# Reshaping a minibinder against UPF0336 protein CSA58_00145

The target was the UPF0336 protein CSA58_00145, or possibly one domain of it. Its site consisted of an exposed β-strand flanked by helices and loops, and the binder was a 77-residue miniprotein.

Target sequence: MSVNQGFTGRVYPPDAVYEVGREKIREFAEAVAGAPSHGLNAGGRPDAVVHPVHIDPQAARDLGYPDVIAPPTFAVIIAQRSDARFITDPAAGIDFSRVLHGEQSFTHHRPIVAGDRLVATLHVDSVTVRAGSAMVVTRSEIATDSGEPVCTATSMLVVRGEDEQEASS

Starting binder: MNEVQKQLERKGFKLIKKEYLEESGNTLYVYEKTDENGEDSLVVELIIDPDNRLVKITITPYSPEFSPELLRLLGLQ

Backbone model:
């Protein structure tokens, strides 16, 4: 099975609205900081502190935000849901067992704030095949449901081919 | 120093490159963390504007260390 290069340039319209909640931001920030997993790998390390801007609305307002803001990688939640529309499309020819997530980037037009209502338009920017493996670049343009740009998330995926394991770069 | 840079240093990342980007006026910072055996590394690139705001973050290869919650939120674990 090979990845369908004809998907280059494919655009998926805005997906369902994602409502950004304070509790999800807090959970994400704590998971990234490692504080909730102290009992598994650390004995109460005090330096695993979440910045107040992600958990305390007053701290966020003191810095000029209307509410708590998401950490810089939070949009991966939205980007992976968005990418799934391409990755799971039977016509795309993607074997999930061969997918490697090679790179993820986020360009922030502004911080994501609790209360945001976000949608993602998915662009399959490129599907290129080299030595039987495919390199796929997707771009999710994340905006409010009223059209304000918020974040651009770009994913680079490598899909290994059956015959080209040593050339899967 | 931007708060993301402080967090990366606390997690054991080392700054390996700093480059002023004349076209935008932004600065590129490249951080790397290598495992204890020296076999695997994580690279985080930051583009920070002159007002100390994070414009872009790039993670290579993508690591659950920065989004372990994502697998749970998508039902992938």
């Amino acid at each position: 099975m090979s990845v369908n290069q004809g998907f280059t340039g494919r655009v998926y319209p805005p997906d369902a609205v994602y409502e950004v909640g304070r509790e999800k931001i807090r959970e994400f920030a704590e998971a990234v900081a490692g504080a909730p997993s102290h009992g598994l790998n650390a004995g109460g390390r005090p330096d695993a502190v979440v910045h107040p801007v992600h958990i305390d609305p007053q701290a966020a307002r003191d810095l000029g935000y209307p509410d708590v803001i998401a950490p810089p990688t939070f949009a991966v939640i939205i980007a992976q849901r968005s990418d799934a529309r391409f990755i799971t499309d039977p016509a795309a020819g993607i074997d999930f067992s061969r997918v490697l997530h090679g790179e993820q980037s986020f360009t922030h037009h502004r911080p994501i704030v609790a209360g945001d209502r976000l949608v993602a338009t998915l662009h399959v920017d490129s599907v290129t095949v080299r030595a039987g493996s495919a390199m796929v670049v997707t771009r999710s343009e994340i905006a409010t449901d009223s059209g304000e740009p918020v974040c651009t998330a770009t994913s680079m995926l490598v899909v290994r081919g059956e015959d080209e394991q040593e050339a899967s770069s | 120093m931007n708060e993301v840079q402080k967090q990366l240093e606390r997690k054991g990342f080392k700054l390996i490159k700093k480059e002023y980007l004349e076209e935008s006026g932004n600065t590129l910072y490249v951080y790397e963390k290598t495992d204890e055996n020296g076999e695997d590394s994580l690279v985080v690139e930051l583009i920070i504007d002159p007002d100390n705001r994070l414009v872009k973050i790039t993670i290579t290869p993508y690591s659950p260390e920065f989004s372990p919650e994502l697998l749970r939120l998508l039902g992938l674990q």

All structures and all gains or losses in binding were computed, and no experiment confirmed them. Each step applied one or more swaps to the best design so far and was judged against it.

## The paired strands and their surroundings

At the start, binder strand 4 lay alongside the target strand, with backbone hydrogen bonds from Val55, Ile57 and Ala-sized or larger Ile59 to target His108, Phe106 and Gln104, respectively. From binder helix 1, Glu3 and Val4 rested on target His51 and Pro72, while Lys11 bonded to the backbone of target Val32.

Step 1 tried E3D+I57K+E69K, and the predicted effect was strongly negative. The variant could not be placed on the target with confidence. Binder Ile57 had packed against target Phe106, so burying a charged lysine there was a plausible cause, though the other swaps may have contributed.

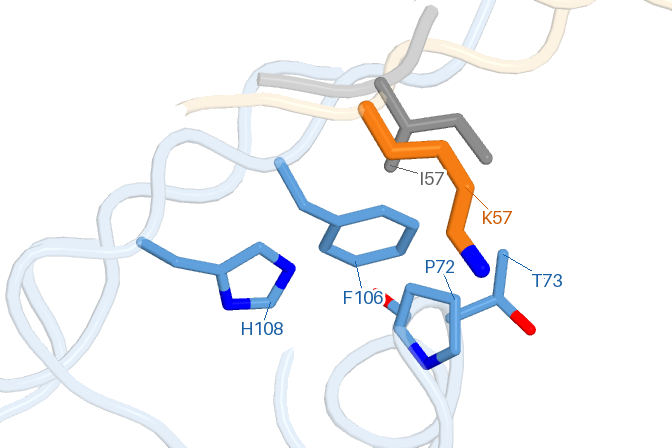
I57K, overlaid on the earlier pose near target Pro72, Thr73 and Phe106, with the old side chain gray, the new one orange and target residues blue. Throughout, dashed lines are the polar contacts of just the one model drawn; the text follows the consensus of the predictions, so the two can differ.

Step 2, K17G+Y20K+R72Q, left predicted binding about unchanged and was not kept. The pose moved, but none of these binder positions, in strand 1 and helix 2, held a steady contact before or after.

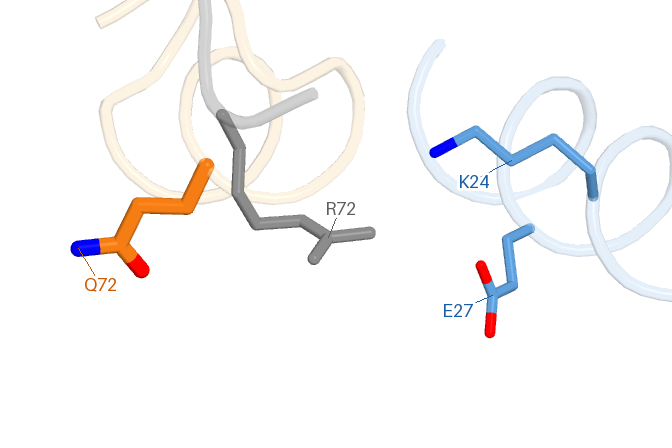
R72Q with target Lys24 and Glu27.

With I57W alone, step 3 was expected to give a much weaker binder. The tryptophan preserved the backbone bond and packing with target Phe106 and also reached target Pro72 and Thr73. The extra contact did not help, suggesting that the ring was too bulky for the space beside the paired strands.

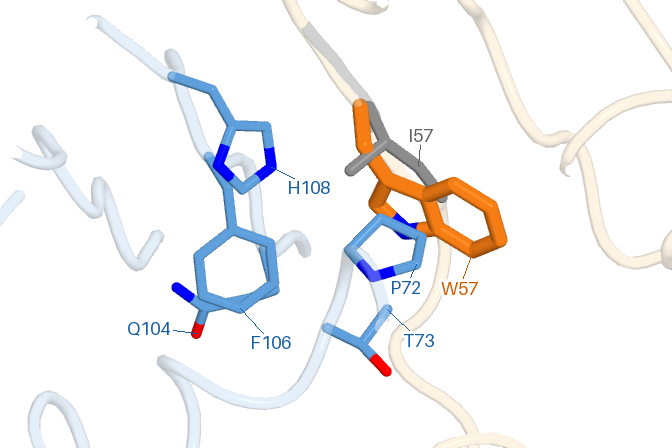
I57W among target Pro72, Thr73, Phe106 and His108.

Step 4 introduced Y62H, with a positive predicted effect, and this became the best design so far. Neither residue at this binder loop position touched the target steadily. The pose shifted and binder Pro64 settled against target Val158, so the benefit was probably indirect.

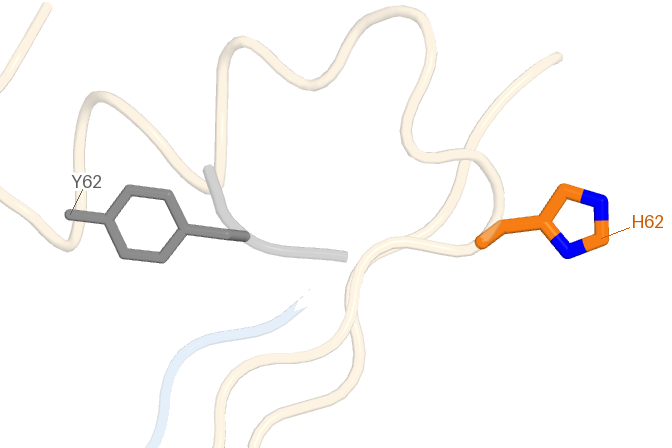
Y62H, with the old binder overlaid on the new pose and no target residue near enough to show.

R10K+K56Q+I57L, in step 5, was expected to be a weaker binder. Binder Gln56 hydrogen-bonded to target Thr107, where lysine had packed, and position 10 stayed peripheral. Leu57 kept the backbone bond but packed on target Pro72 instead of Phe106. Isoleucine's shape may matter here, as its branching close to the backbone also suits a strand.

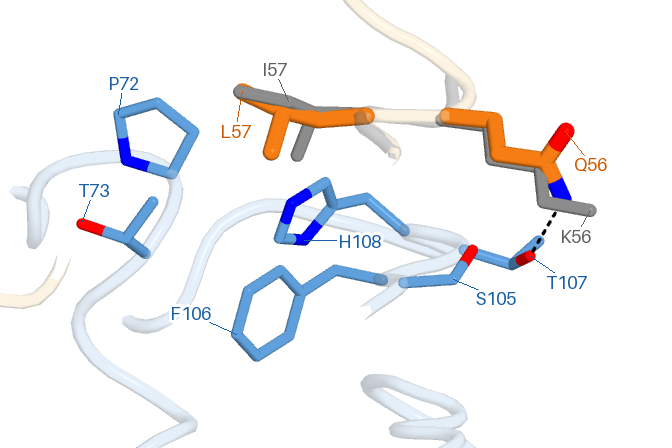
I57L and K56Q with target Pro72, Phe106 and Thr107.

For step 6, V4L+R10H+T58F+E65D, the predicted effect was negative. Binder Leu4 and Phe58 kept their predecessors' partners, and His10 leaned on target Asp47. However, the shorter Asp65 no longer reached target Leu100, binder Thr60 lost its hydrogen bond to target Glu103, and Pro64 left target Val158. These losses may have outweighed the added packing.

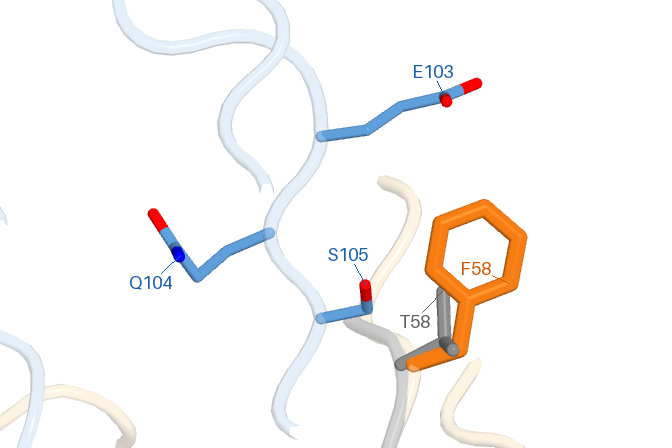
T58F beside target Glu103, Gln104 and Ser105.

## Helix 2 and the neighboring surface

Step 7 combined K33L+I59A+E69I+L71Y and was expected to yield a stronger binder, so all four swaps were carried forward. In helix 2, Leu71 had made no steady contact, whereas Tyr71 packed on target His101 and bonded to the backbone of His101 and Glu103. Tyrosine can do both because its ring carries a hydroxyl.

Binder Ala59 retained the backbone bond to target Gln104, and positions 33 and 69 remained without steady contacts. Binder Leu73 now met target Ala35 and Ser37, while Leu74 traded its packing for a backbone bond to target Thr73. No swap could be credited alone.

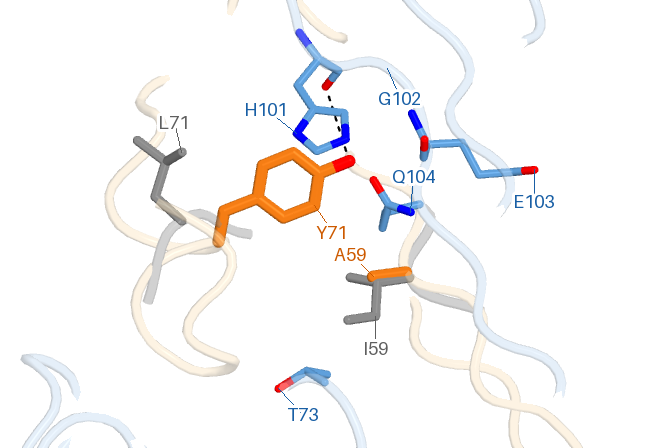
L71Y and I59A near target Thr73, His101, Glu103 and Gln104.

Step 8 made K11T+K56Y+L73V+L74V, with a large negative predicted effect. No reliable pose emerged. All four binder positions had engaged the target, Lys11 through its bond to the Val32 backbone. Threonine may have been too short to replace it, and valine favors a helix less than leucine does, but the cause was not isolated.

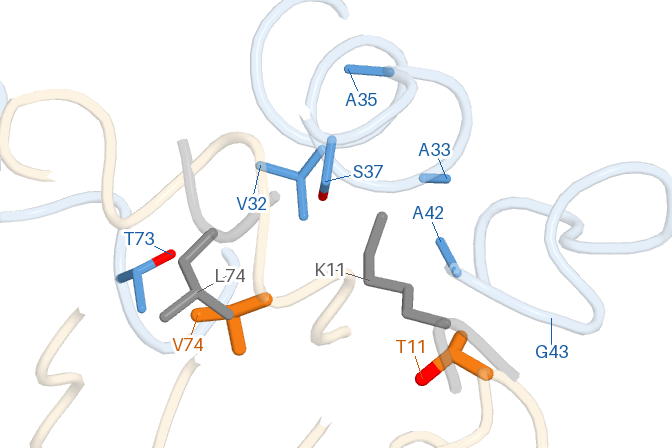
K11T and L74V with target Val32, Ala35, Ser37 and Thr73.

A weaker binder was expected from step 9, R10M+Y71H+R72M+G75F. Binder Phe75 packed on target Val76, Gln80 and His101, and the methionines made little or no contact. In the shifted pose, His71 had none of the tyrosine's interactions, a loss that the new phenylalanine apparently could not offset.

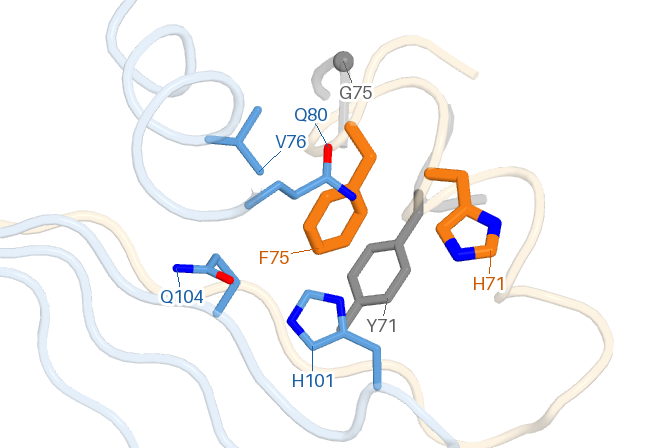
Y71H and G75F near target Val76, Gln80 and His101, with the old binder overlaid on the new pose.

Step 10 tested R72L alone, and the predicted effect was negative. Both side chains merely grazed target Ala35, so the local contacts did not explain the result. Elsewhere the binder gained packing on target Leu40 and Asn41, while its Leu76 left target Phe106 and its Tyr71 lost the bond to target Glu103.

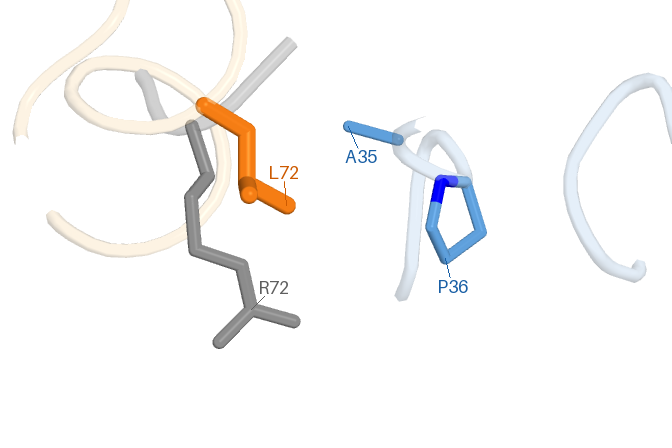
R72L next to target Ala35 and Pro36.

## Where strand 4 meets helix 2 and the tail

V4L+A59Y+L76K, in step 11, was expected to be a far weaker binder. Binder Leu4 stayed on target Pro72, and Tyr59 reached target Thr73 as the pose moved. In the binder's tail, Leu76 had nestled against target Thr73, Val76, Gln104 and Phe106, whereas Lys76 only bonded to target His101. A charged group probably suited that largely nonpolar patch poorly.

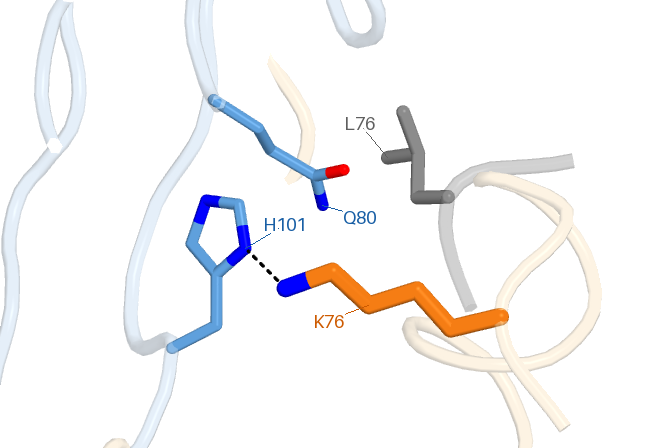
L76K near target Gln80 and His101, with the old binder overlaid on the new pose.

The predicted effect of step 12, R10M+A59Y+P61V, was negative. Binder Met10 had no steady partner. Val61, with the amide hydrogen that proline lacks, added a backbone bond to target Gly102. Tyr59 again pressed on target Thr73 and the pose again shifted, hinting that a large ring there crowded the interface.

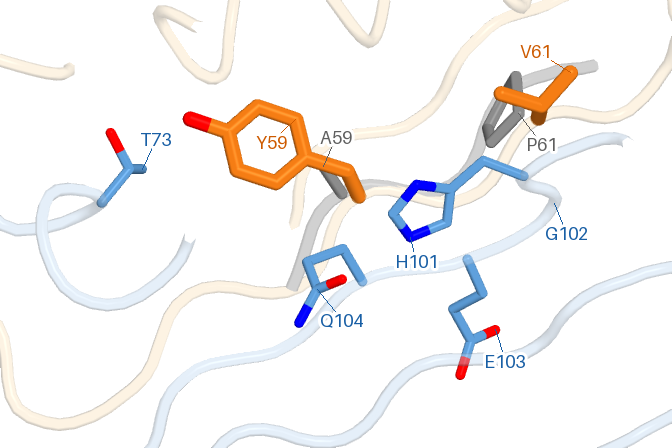
A59Y and P61V with target Thr73, Gly102 and Gln104.

Step 13, P64I, was expected to give a weaker binder. The isoleucine kept proline's contacts with target Leu100 and Val158 and added Gly102. Farther along helix 2, Tyr71 lost its bond to target Glu103 and Leu73 left target Ala35 and Ser37. Isoleucine may have been an awkward fit at the start of the helix, though the contacts gave no clear cause.

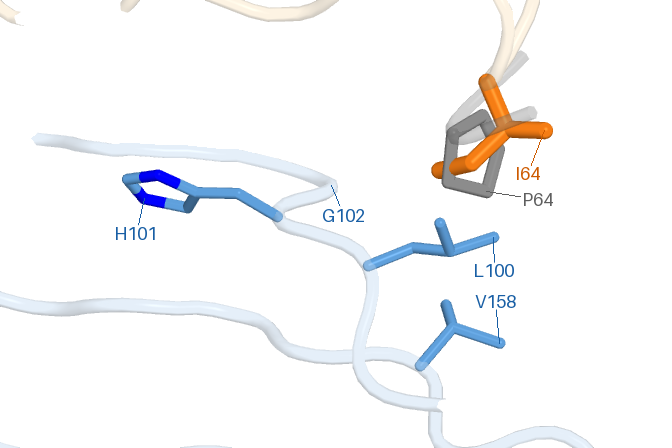
P64I among target Leu100, Gly102 and Val158.

Step 14 brought P64E+S67Q+L70F, whose predicted effect was positive, making it the new best design so far. Binder Glu64 still touched target Leu100, though not Val158. Two positions without steady contacts joined the interface: the longer Gln67 bonded to the backbone of target His101, and Phe70 lay across target His101, Glu103 and Gln104. Tyr71 and Leu73 suffered the same losses as in step 13, so these new contacts plausibly compensated.

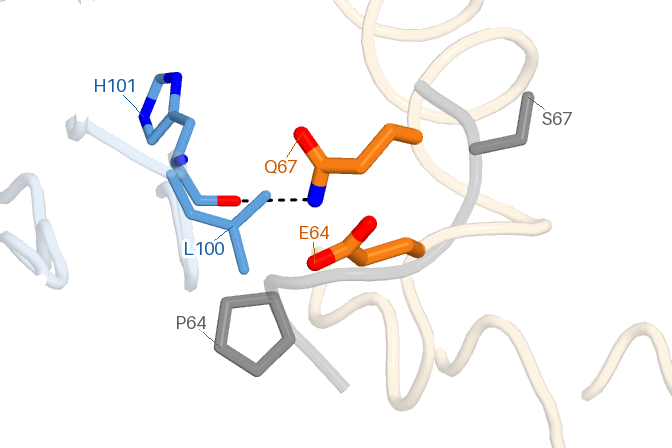
P64E and S67Q by target Leu100 and His101, with the old binder overlaid on the new pose.

## The rim and the core

Predicted binding held roughly level in step 15, R10N+L54I+I69L, and the swaps were dropped. Binder Ile54 packed on target Pro72 as leucine had, Asn10 only brushed the target, and position 69 still had no steady partner. New hydrogen bonds elsewhere, to target His54 and Tyr65, brought no net gain.

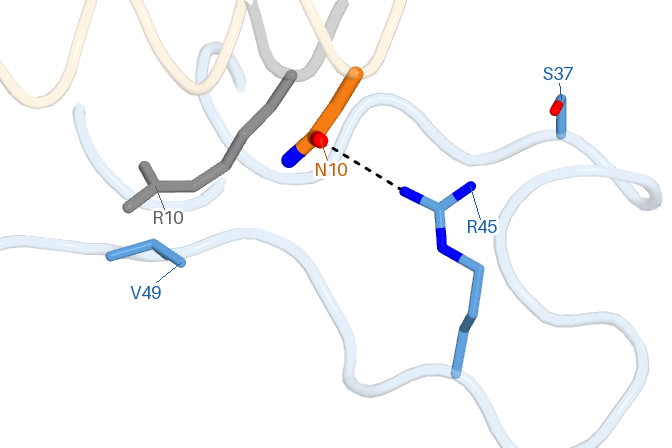
R10N with target Ser37, Arg45 and Val49.

Step 16, L33R+A59S+L76F, had a strongly negative predicted effect. Binder Ser59 kept the backbone bond and Arg33 made no steady contact, but Phe76 lost leucine's packing on target Val76 and Gln80. As the pose shifted, helix 2 gave up contacts with target Leu100 and His101. Together with step 11, this suggested that position 76 needed leucine's shape as well as its nonpolar character, although neither swap was tested alone.

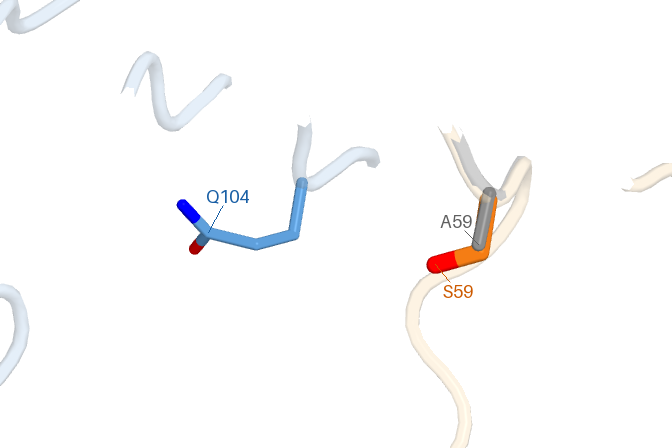
A59S beside target Gln104.

In step 17, R10V+L54A+F66L+L73F, the predicted effect was about neutral, and the best design so far stood. Binder Ala54 lost its packing on target Pro72 and Val10 had no steady partner, while Leu66 and Phe73 reached target His38 and Pro36. Gains and losses at the rim may have canceled.

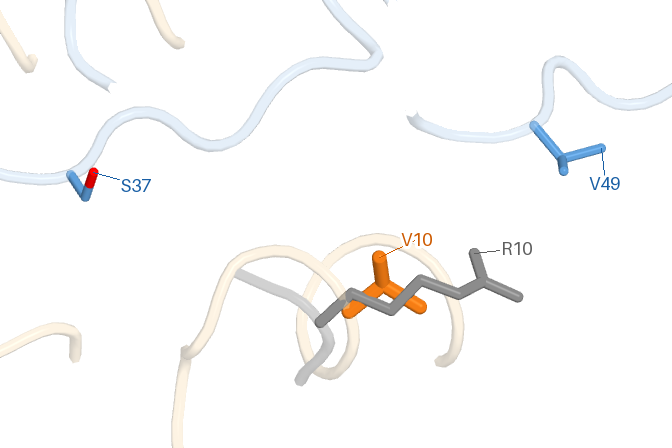
R10V near target Ser37 and Val49.

## What the target wants

The overall best came from step 14 and carried K33L+I59A+Y62H+P64E+S67Q+E69I+L70F+L71Y. It had a confidently modelled interface and was expected to be a much stronger binder than the starting design.

Final binder: MNEVQKQLERKGFKLIKKEYLEESGNTLYVYELTDENGEDSLVVELIIDPDNRLVKITATPHSEEFQPIFYRLLGLQ

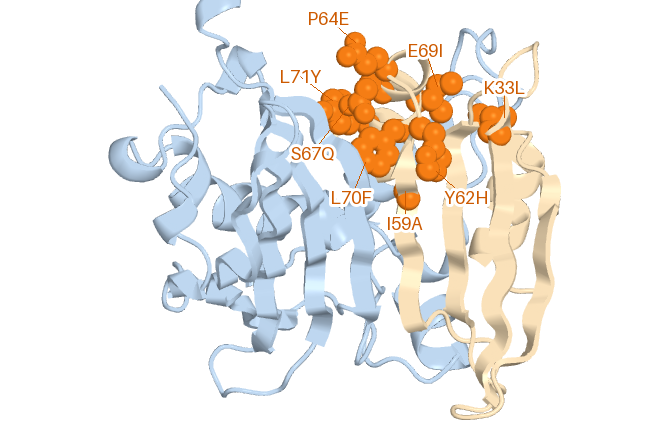
The final complex, with the target pale blue, the binder pale orange and side chains that differ from the start as orange spheres.

The predictions favored a binder strand paired through positions 55, 57 and 59 with target His108, Phe106 and Gln104. Position 57 did best as isoleucine against target Phe106, and alanine sufficed at 59. Helix 1 supported this pairing, with Val4 on target Pro72 and Lys11 reaching the backbone of target Val32.

Around target His101, the predictions favored a hydrogen-bonding Gln67 and aromatic rings at binder positions 70 and 71, although these arrived alongside other swaps. They also favored leucine at binder position 76, against target Val76 and Gln80, along with histidine at 62 and arginine at 72 for less direct reasons.

The choices to avoid, on these predictions, were tryptophan at binder position 57, isoleucine at 64 and leucine at 72. Less certainly, they included lysine or leucine at 57, tyrosine at 59, and lysine or phenylalanine at 76. Added contacts often failed to improve predicted binding, so preserving the fit along the target strand appeared to matter more than adding bulk.